Nanobody design against a YdhG-like domain

The site on this YdhG-like domain-containing protein from Bacillota asks a binder to handle two kinds of chemistry at once. Its helices expose nonpolar and aromatic side chains, while the acidic residues beside them need either water or polar partners. The structures and outcomes described here are all predictions, not experimental findings.

Target sequence: MTIEKPKTFQEYIERQDETKKEYLYQMEALLKEVLPDAKEKISWGMPTFYMEKNIIHFAAFKTHIGIYPGAKAIDVFKEDLQEYSTSKGAIRIPYQDPLPKKLIQMIALWCYTNRKKEK

Starting nanobody sequence: EVQLVESGGGVVQPGGSLRLSCAASGFSGMFPYDYWYRQAAGIERELIARIDLTNNPEYVDSVKGRFTISRDNSENTMYLQMNSLRAEDTGLYYCAKERPRRRRSGNVIWGQGTLVTVSS

Predicted starting complex, target first:
């Protein structure tokens, strides 16, 4: 019998270790602040902000949060992301580091503005 | 490399209006803070208006109620609507944007300025 996957951000976050919950709620809050009209849904197993198309995803890992703005966003912000671990489509931030609120918000707004453009 | 270009300056009579624009190129994202500064002859450049990522504006008292800062997220353009202009508003108007850095102070990027002259 498979455990039903979370359907909301709250369900997703509340299933995580207690030590991660505040960090993940902070991530949700800072994204909501700049994306007030976006819908919150689970897509690809991850908390996702959506408006007509997916804008940005995040996910909890054992030691870090993964942020998924897409490969073009990471290229656009490469100068700003020099201090962070990145892959082609993901940003990794260890839980011991404070969330870089302004940078994440800049990236999220870029993703929103460019969500209808070919990535 | 990010570049800012102001436009919309000109000569106007007291009580008139002008709308300044600040177009950014070389970066398609929005910055955490967008600023307008002005500089009268022989005086230090002064901050007059600021707008943040949530479009929350702030103004110095001398322009409050007369000037409105705004920006168009889709066009990467910031504006300053200036109404009820006075002779003391004469000067060079600069837009500026600040890019955050984790390990050092953010970099401020300046435009070249656009001249506003208020005279009868």
């Amino acid at each position: 019998m498979t455990i039903e996957k979370p359907k909301t951000f709250q369900e997703y976050i509340e299933r995580q270790d207690e030590t991660k919950k505040e960090y993940l709620y902070q991530m949700e809050a800072l994204l909501k602040e700049v994306l007030p009209d976006a819908k919150e849904k689970i897509s690809w197993g991850m908390p996702t902000f959506y408006m007509e198309k997916n804008i940005i995803h995040f996910a909890a890992f054992k030691t870090h949060i993964g942020i998924y703005p897409g490969a073009k966003a990471i290229d656009v912000f490469k100068e700003d992301l020099q201090e962070y671990s990145t892959s082609k489509g993901a940003i990794r931030i260890p839980y011991q580091d404070p969330l870089p609120k302004k940078l994440i918000q800049m990236i999220a707004l870029w993703c929103y503005t460019n969500r209808k453009k070919e990535k | 490399e990010v570049q800012l270009v102001e436009s919309g300056g000109g000569v106007v009579q007291p009580g008139g209006s002008l709308r300044l624009s600040c177009a950014a190129s070389g970066f398609s994202g929005m910055f955490p803070y967008d600023y307008w500064y002005r500089q009268a002859a022989g005086i230090e450049r002064e901050l007059i208006a600021r707008i943040d990522l949530t479009n929350n504006p702030e103004y110095v008292d001398s322009v409050k109620g007369r000037f409105t800062i705004s920006r168009d997220n889709s066009e990467n353009t910031m504006y300053l609507q200036m109404n009820s202009l006075r002779a003391e508003d004469t000067g060079l108007y600069y837009c500026a944007k600040e890019r955050p850095r984790r390990r050092r102070s953010g970099n401020v990027i300046w435009g070249q300025g656009t001249l506003v002259t208020v005279s009868s």

Numbering is sequential along each chain and follows no antibody scheme. At the start, the binder's CDR1 and CDR2 loops cover the helical surface around target Met106, Leu109 and Trp110, while arginines in CDR3 pair with target Glu79, Asp80, Glu83 and Asp97. Each design is made from and compared with the best so far, called the parent.

The first design has glutamate in place of Arg99, leucine in place of both Pro100 and Arg103, and serine in place of Arg102. Predicted affinity is lower, and the parent stays. The three arginines form salt bridges with the target's acidic patch, so losing them and adding a negative charge probably spoils the electrostatic match. The new pose is too uncertain to confirm this.

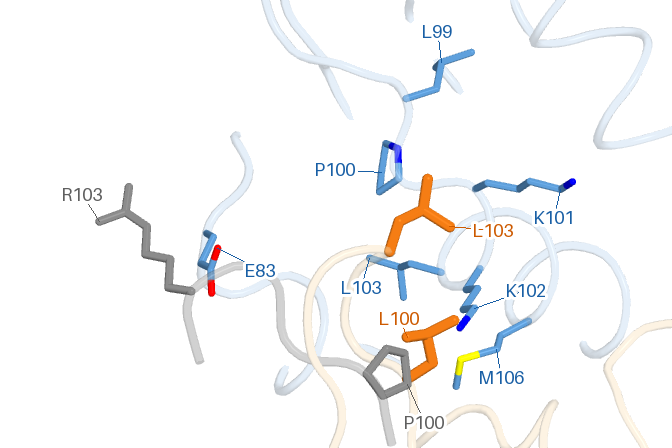
Leucine in place of binder Arg103 and Pro100, laid onto the parent's pose near target Glu83, Leu103 and Met106, with old side chains gray, new ones orange and target residues blue. Throughout, dashed lines are the polar contacts of just the one model drawn; the description keeps to bonds found in a majority of the models.

With isoleucine in place of Leu53 and phenylalanine in place of Arg103, predicted affinity increases. Ile53 keeps leucine's contacts with target Gln105 and Leu109 and adds Val34 and Met106. Phe103 still lies against target Glu83 but gives up the salt bridge and backbone hydrogen bond. Elsewhere, binder Met30 reaches target Met106 and Trp110, and binder Arg101 loses its salt bridge to Glu79. Broader nonpolar coverage may outweigh the lost ion pairs, and both mutations carry forward.

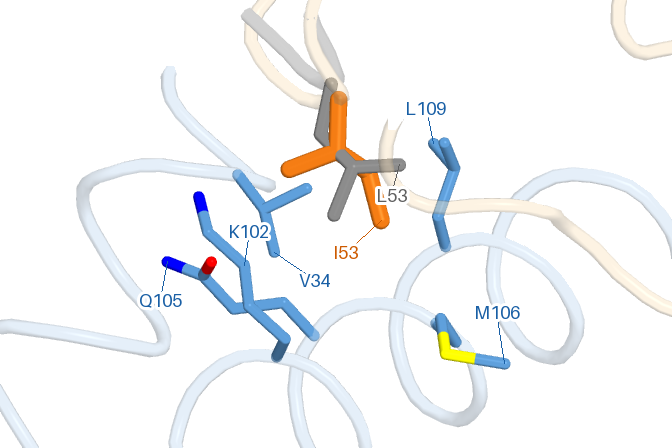
Isoleucine in place of binder Leu53, with target Val34, Gln105, Met106 and Leu109.

A design with threonine in place of Ser28, leucine in place of Thr54 and arginine in place of Phe103 scores below the parent. Thr28 preserves the backbone hydrogen bond to target Trp110. Leu54 reaches target Val34, but binder Ile53 lets go of it, and the restored Arg103 only grazes Glu83. The design appears to trade one nonpolar contact for another without recovering the salt bridge.

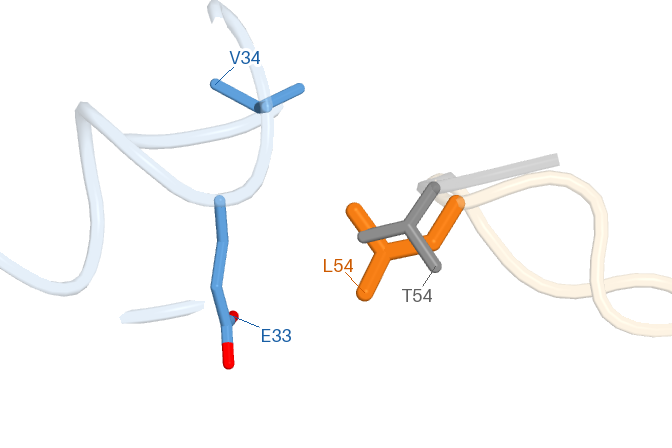
Leucine in place of binder Thr54, beside target Glu33 and Val34.

Aspartate in place of Ser28, phenylalanine in place of Tyr33 and lysine in place of Arg99 are together computed to be strongly unfavorable. No reliable pose emerges. In the parent these positions meet target Trp110, Lys102 and the Glu79/Asp80 pair, respectively. Lysine keeps the charge but may span those acids less well than arginine's broad guanidinium group, though either other mutation could be responsible.

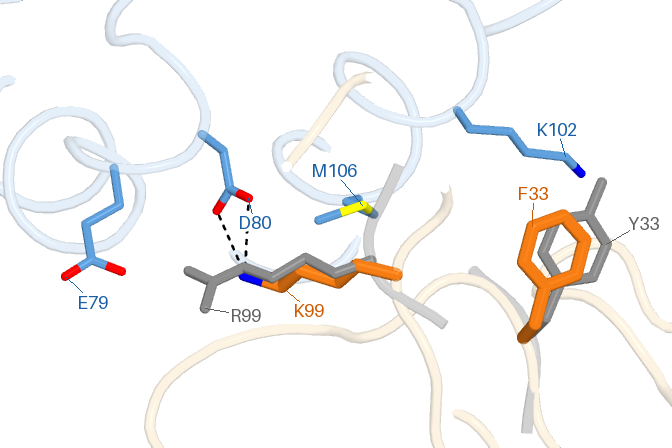
Lysine in place of binder Arg99 and phenylalanine in place of Tyr33, with target Glu79, Asp80 and Lys102.

With isoleucine in place of Thr54 and lysine in place of Arg102, predicted affinity decreases. The binder shifts, taking position 54 from target Glu33 to target Lys102, Gln105 and Met106. The new lysine finds no lasting partner, whereas arginine engages target Glu83, Tyr84 and Asp97. Binder Ser28 and Met30 also lose hold of Trp110, so the cost may come from the whole rearrangement.

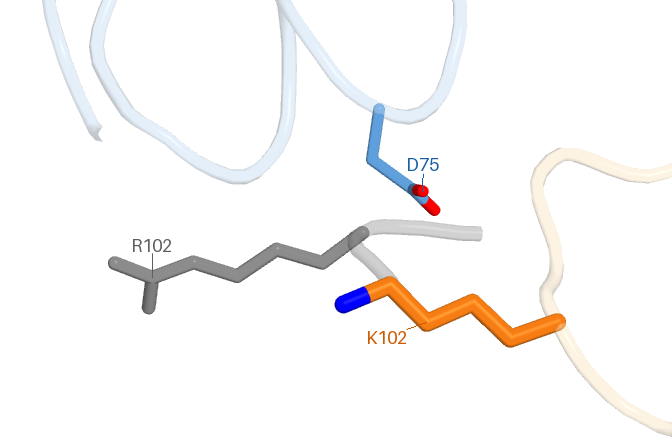
Lysine in place of binder Arg102 near target Asp75, with the parent laid onto the new pose.

The next design, with threonine in place of Ser28 and aspartate in place of Pro32, scores far below the parent. It cannot be placed on the target with confidence. Pro32 rests against target Lys102 and Met106, and burying a carboxylate beside the methionine plausibly costs more than the nearby lysine can repay.

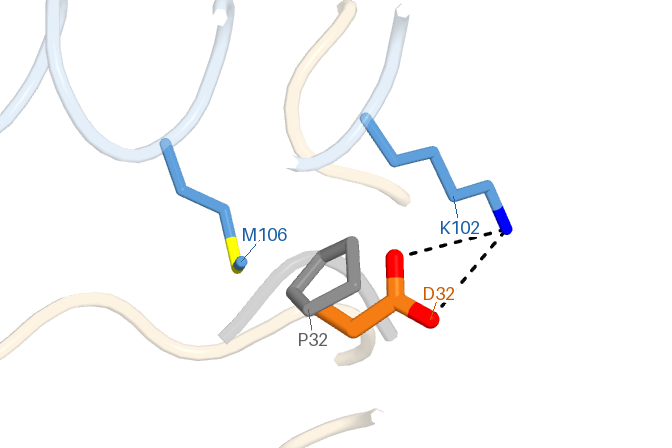
Aspartate in place of binder Pro32, beside target Lys102 and Met106.

With isoleucine in place of both Met30 and Arg102, and asparagine in place of Phe103, predicted affinity is much lower. The pose is unresolved. Isoleucine cannot reproduce Arg102's salt bridge to target Asp97, and asparagine offers Glu83 less surface than phenylalanine does. Those likely losses cannot be separated from the change at position 30, where methionine covers the target helix around Leu109.

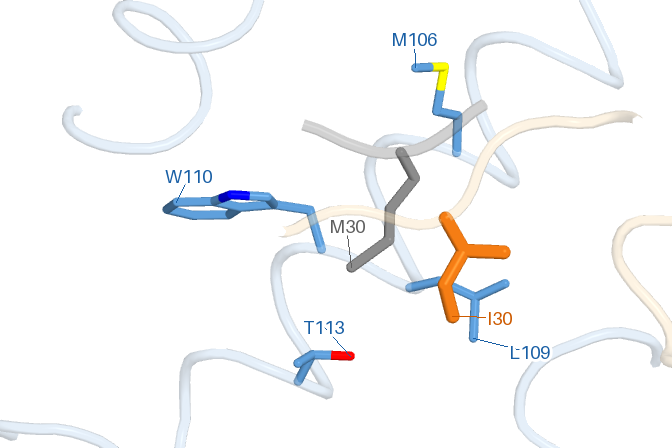
Isoleucine in place of binder Met30, with target Met106, Leu109, Trp110 and Thr113.

Combining isoleucine in place of Met30, alanine in place of Pro32, lysine in place of Arg102 and glycine in place of Arg104 is computed to be favorable. Ile30 holds target Leu109 and Trp110 but releases Met106 and Thr113, and Ala32 keeps proline's partners. Binder Lys102 lies along target Glu83 and Tyr84, here without the Asp97 salt bridge, while position 104 has no stable contact before or after. Binder Pro100 gains target Leu103, but the contacts do not clearly explain the improvement. All four mutations enter the parent.

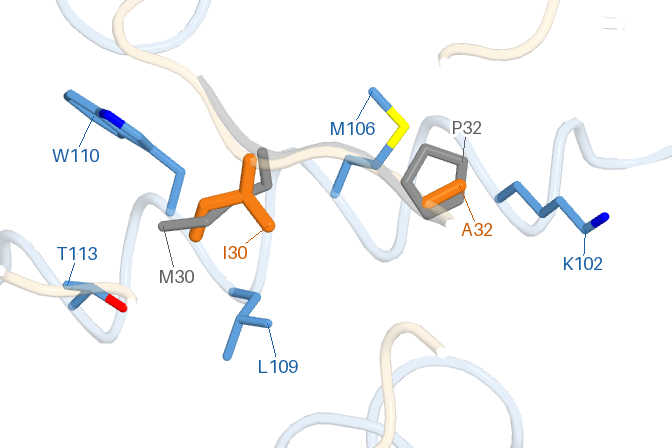
Isoleucine in place of binder Met30 and alanine in place of Pro32, with target Lys102, Met106, Leu109 and Trp110.

With threonine in place of Ser28, glycine in place of Ile30 and leucine in place of Asn107, predicted affinity decreases sharply. There is no dependable pose to inspect. Glycine removes the side chain that covers target Leu109 and Trp110 and may loosen CDR1, whereas Asn107 has no persistent target contact to lose.

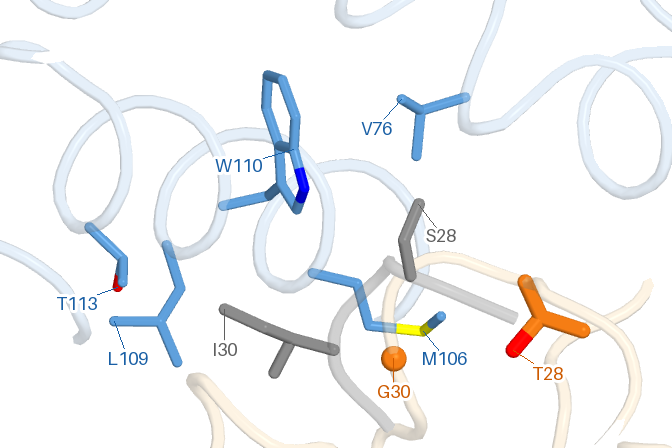
Glycine in place of binder Ile30 and threonine in place of Ser28, with target Val76, Leu109 and Trp110.

A design carrying threonine in place of Ser28, methionine in place of Ile30, leucine in place of Thr54 and arginine in place of binder Lys102 scores far below the parent. Yet Met30 regains target Met106 and Thr113, Arg102 bridges to Asp97, and Leu54 takes over target Val34 from binder Ile53. These contacts do not account for the drop, and a fuller-looking interface need not be predicted to bind more tightly.

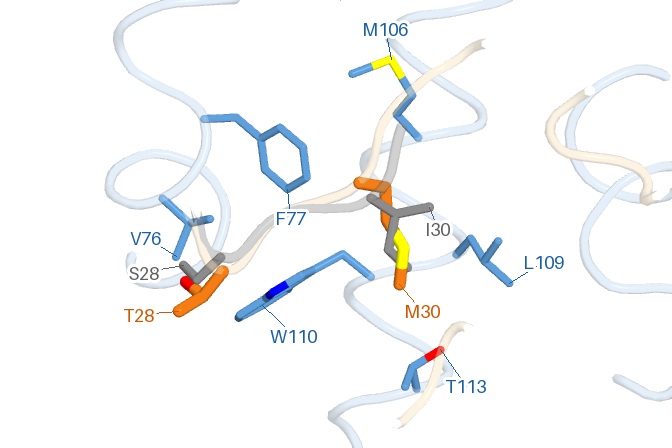
Methionine in place of binder Ile30 and threonine in place of Ser28, with target Met106, Leu109, Trp110 and Thr113.

Methionine in place of Ile30, aspartate in place of Ala32 and isoleucine in place of Thr54 are jointly computed to be very unfavorable. As with the earlier Asp32 design, no convincing pose is found. The recurrence suggests that an acid fits poorly against target Met106, although it is never tested alone.

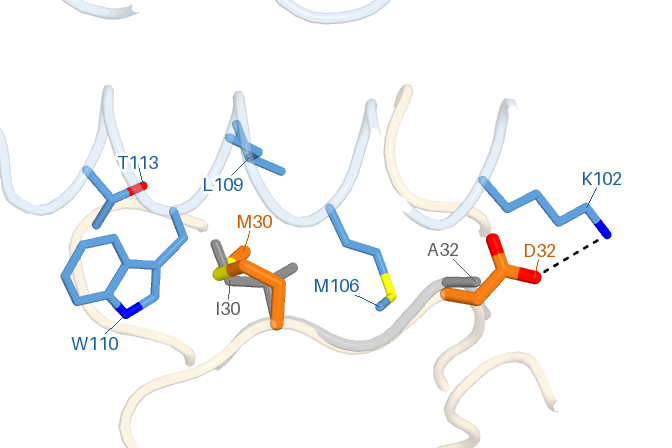
Methionine in place of binder Ile30 and aspartate in place of Ala32, with target Lys102, Met106, Leu109 and Trp110.

With tyrosine in place of Gly29 and tryptophan in place of Ile30, predicted affinity is far lower. The binding geometry is uncertain. In the parent, Gly29 only brushes target Val76, Phe77 and Trp110, and Ile30 already sits against the helix. Two large rings may crowd this space, or the loop may need glycine's backbone freedom.

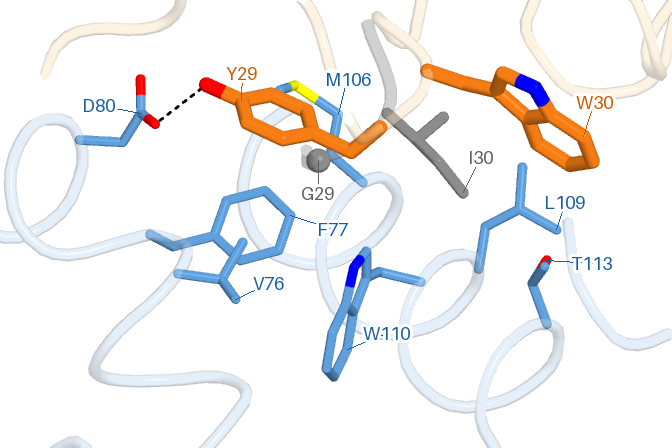
Tryptophan in place of binder Ile30 and tyrosine in place of Gly29, with target Val76, Phe77, Leu109 and Trp110.

A design with isoleucine in place of Thr54, lysine in place of Asn56 and threonine in place of Pro57 scores above the parent and replaces it. Ile54, branched like threonine but nonpolar, keeps target Glu33 and picks up Val34 as binder Ile53 releases it. Positions 56 and 57 make no sustained target contact before or after. Leu54 makes the same exchange in designs that lose, so side-chain shape or an indirect effect on CDR2 may matter more than the contact itself.

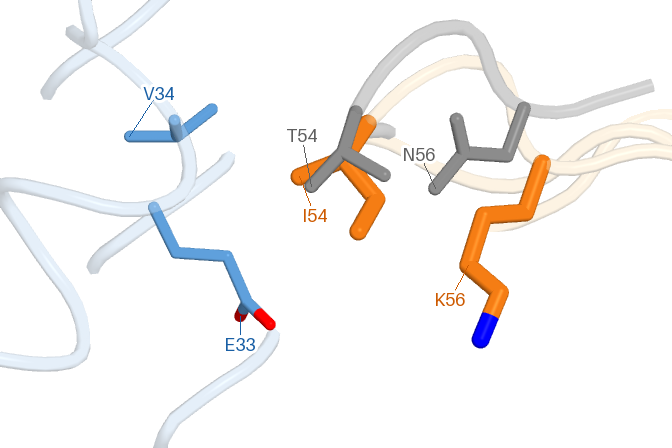
Isoleucine in place of binder Thr54 and lysine in place of Asn56, with target Glu33 and Val34.

With serine in place of Gly29 and histidine in place of Tyr33, predicted affinity decreases greatly. Tyr33 both lies against target Lys102 and hydrogen-bonds to it, while the shorter histidine hardly reaches it. Ser29 finds no stable partner. Binder Phe27 also loses target Phe77, and Val34 passes from binder Ile54 back to Ile53, suggesting a disturbance beyond the mutated positions.

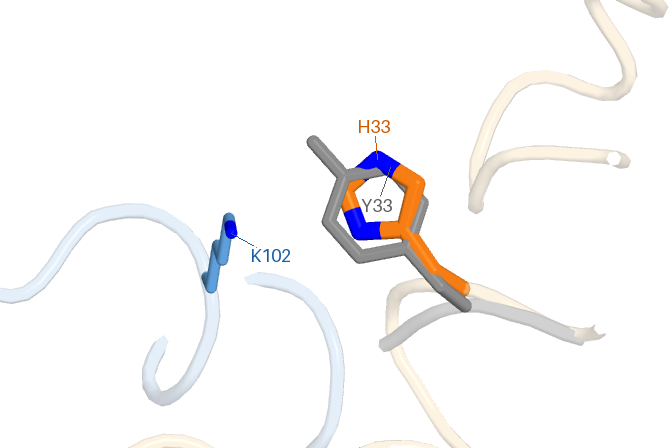
Histidine in place of binder Tyr33, beside target Lys102.

Pairing tryptophan in place of Tyr33 with tyrosine in place of Arg99 is computed to be strongly unfavorable. Trp33 touches target Lys102 without the hydrogen bond. Tyr99 hydrogen-bonds to target Asp80 and meets Met106, but a neutral ring cannot replace the salt bridges to Glu79 and Asp80. Binder Arg101 now pairs with Asp80, apparently too little to compensate, and binder Phe27 and Lys102 lose their packing with target Phe77 and Glu83, respectively.

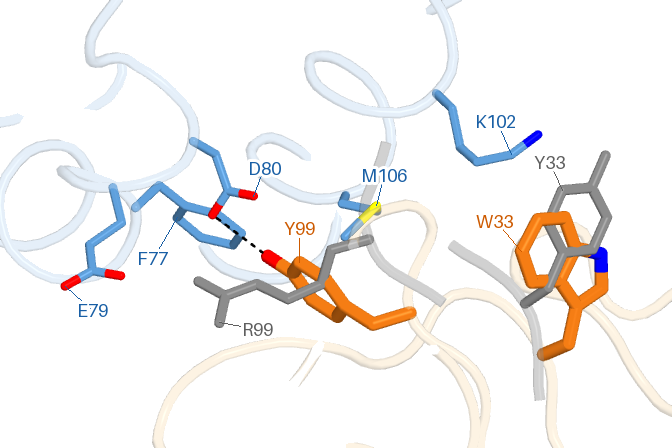
Tyrosine in place of binder Arg99 and tryptophan in place of Tyr33, with target Glu79, Asp80, Lys102 and Met106.

With leucine in place of Ile30 and phenylalanine in place of Ile53, predicted affinity is much lower. Leu30 adds target Met106, while Phe53 leaves Leu109 for target Lys102. Binder Ile54 comes away from target Glu33 and Val34, and binder Phe27 from Phe77. The ring may be too bulky to let CDR2 settle, though the leucine could contribute.

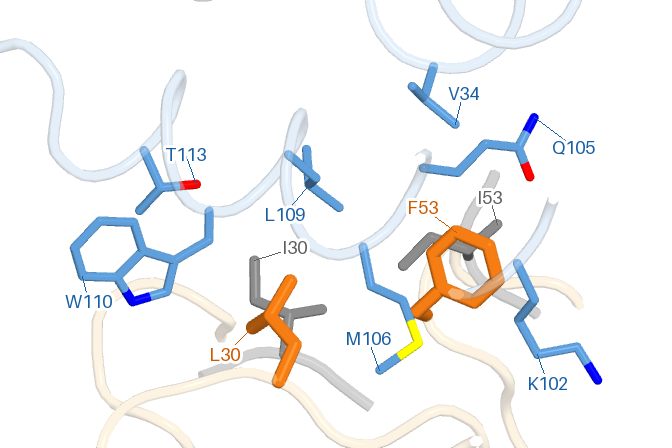
Phenylalanine in place of binder Ile53 and leucine in place of Ile30, with target Val34, Lys102, Met106 and Leu109.

The best design overall is the one that introduces Ile54, Lys56 and Thr57 and inherits Ile30, Ala32, Ile53, Lys102, Phe103 and Gly104. It scores far above the starting nanobody, and its interface is predicted with moderate confidence.

Final sequence: EVQLVESGGGVVQPGGSLRLSCAASGFSGIFAYDYWYRQAAGIERELIARIDIINKTEYVDSVKGRFTISRDNSENTMYLQMNSLRAEDTGLYYCAKERPRKFGSGNVIWGQGTLVTVSS

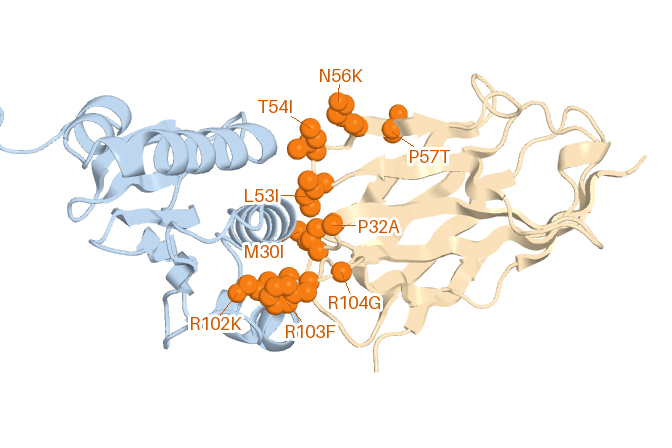
The whole final complex, with the target pale blue, the binder pale orange and side chains that differ from the start as orange spheres.

On the target's helices, the predictions favor medium-sized, branched nonpolar side chains: binder Ile30 against Leu109 and Trp110, binder Ile53 against Gln105, Met106 and Leu109, and binder Ile54, accompanied by Lys56 and Thr57, against target Glu33 and Val34. In CDR1 they favor a compact, uncharged residue at 32, along with Phe27 on target Phe77, Ser28 with its backbone hydrogen bond to target Trp110, and Tyr33 hydrogen-bonded to target Lys102. At the acidic patch they favor well-placed positive charges. Binder Arg99 pairs with Glu79 and Asp80, and in the final model binder Lys102 lies along Glu83 and Tyr84 and does reach Asp97. Between them, binder Pro100 covers target Leu103 and Met106.

The predictions disfavor designs with acids at binder positions 28, 32 or 99, glycine at 30, bulky rings at 29, 30 or 53, or any of the tested replacements for Ser28, Gly29, Tyr33 and Arg99. Every design changes several residues, so these preferences are inferred from combinations.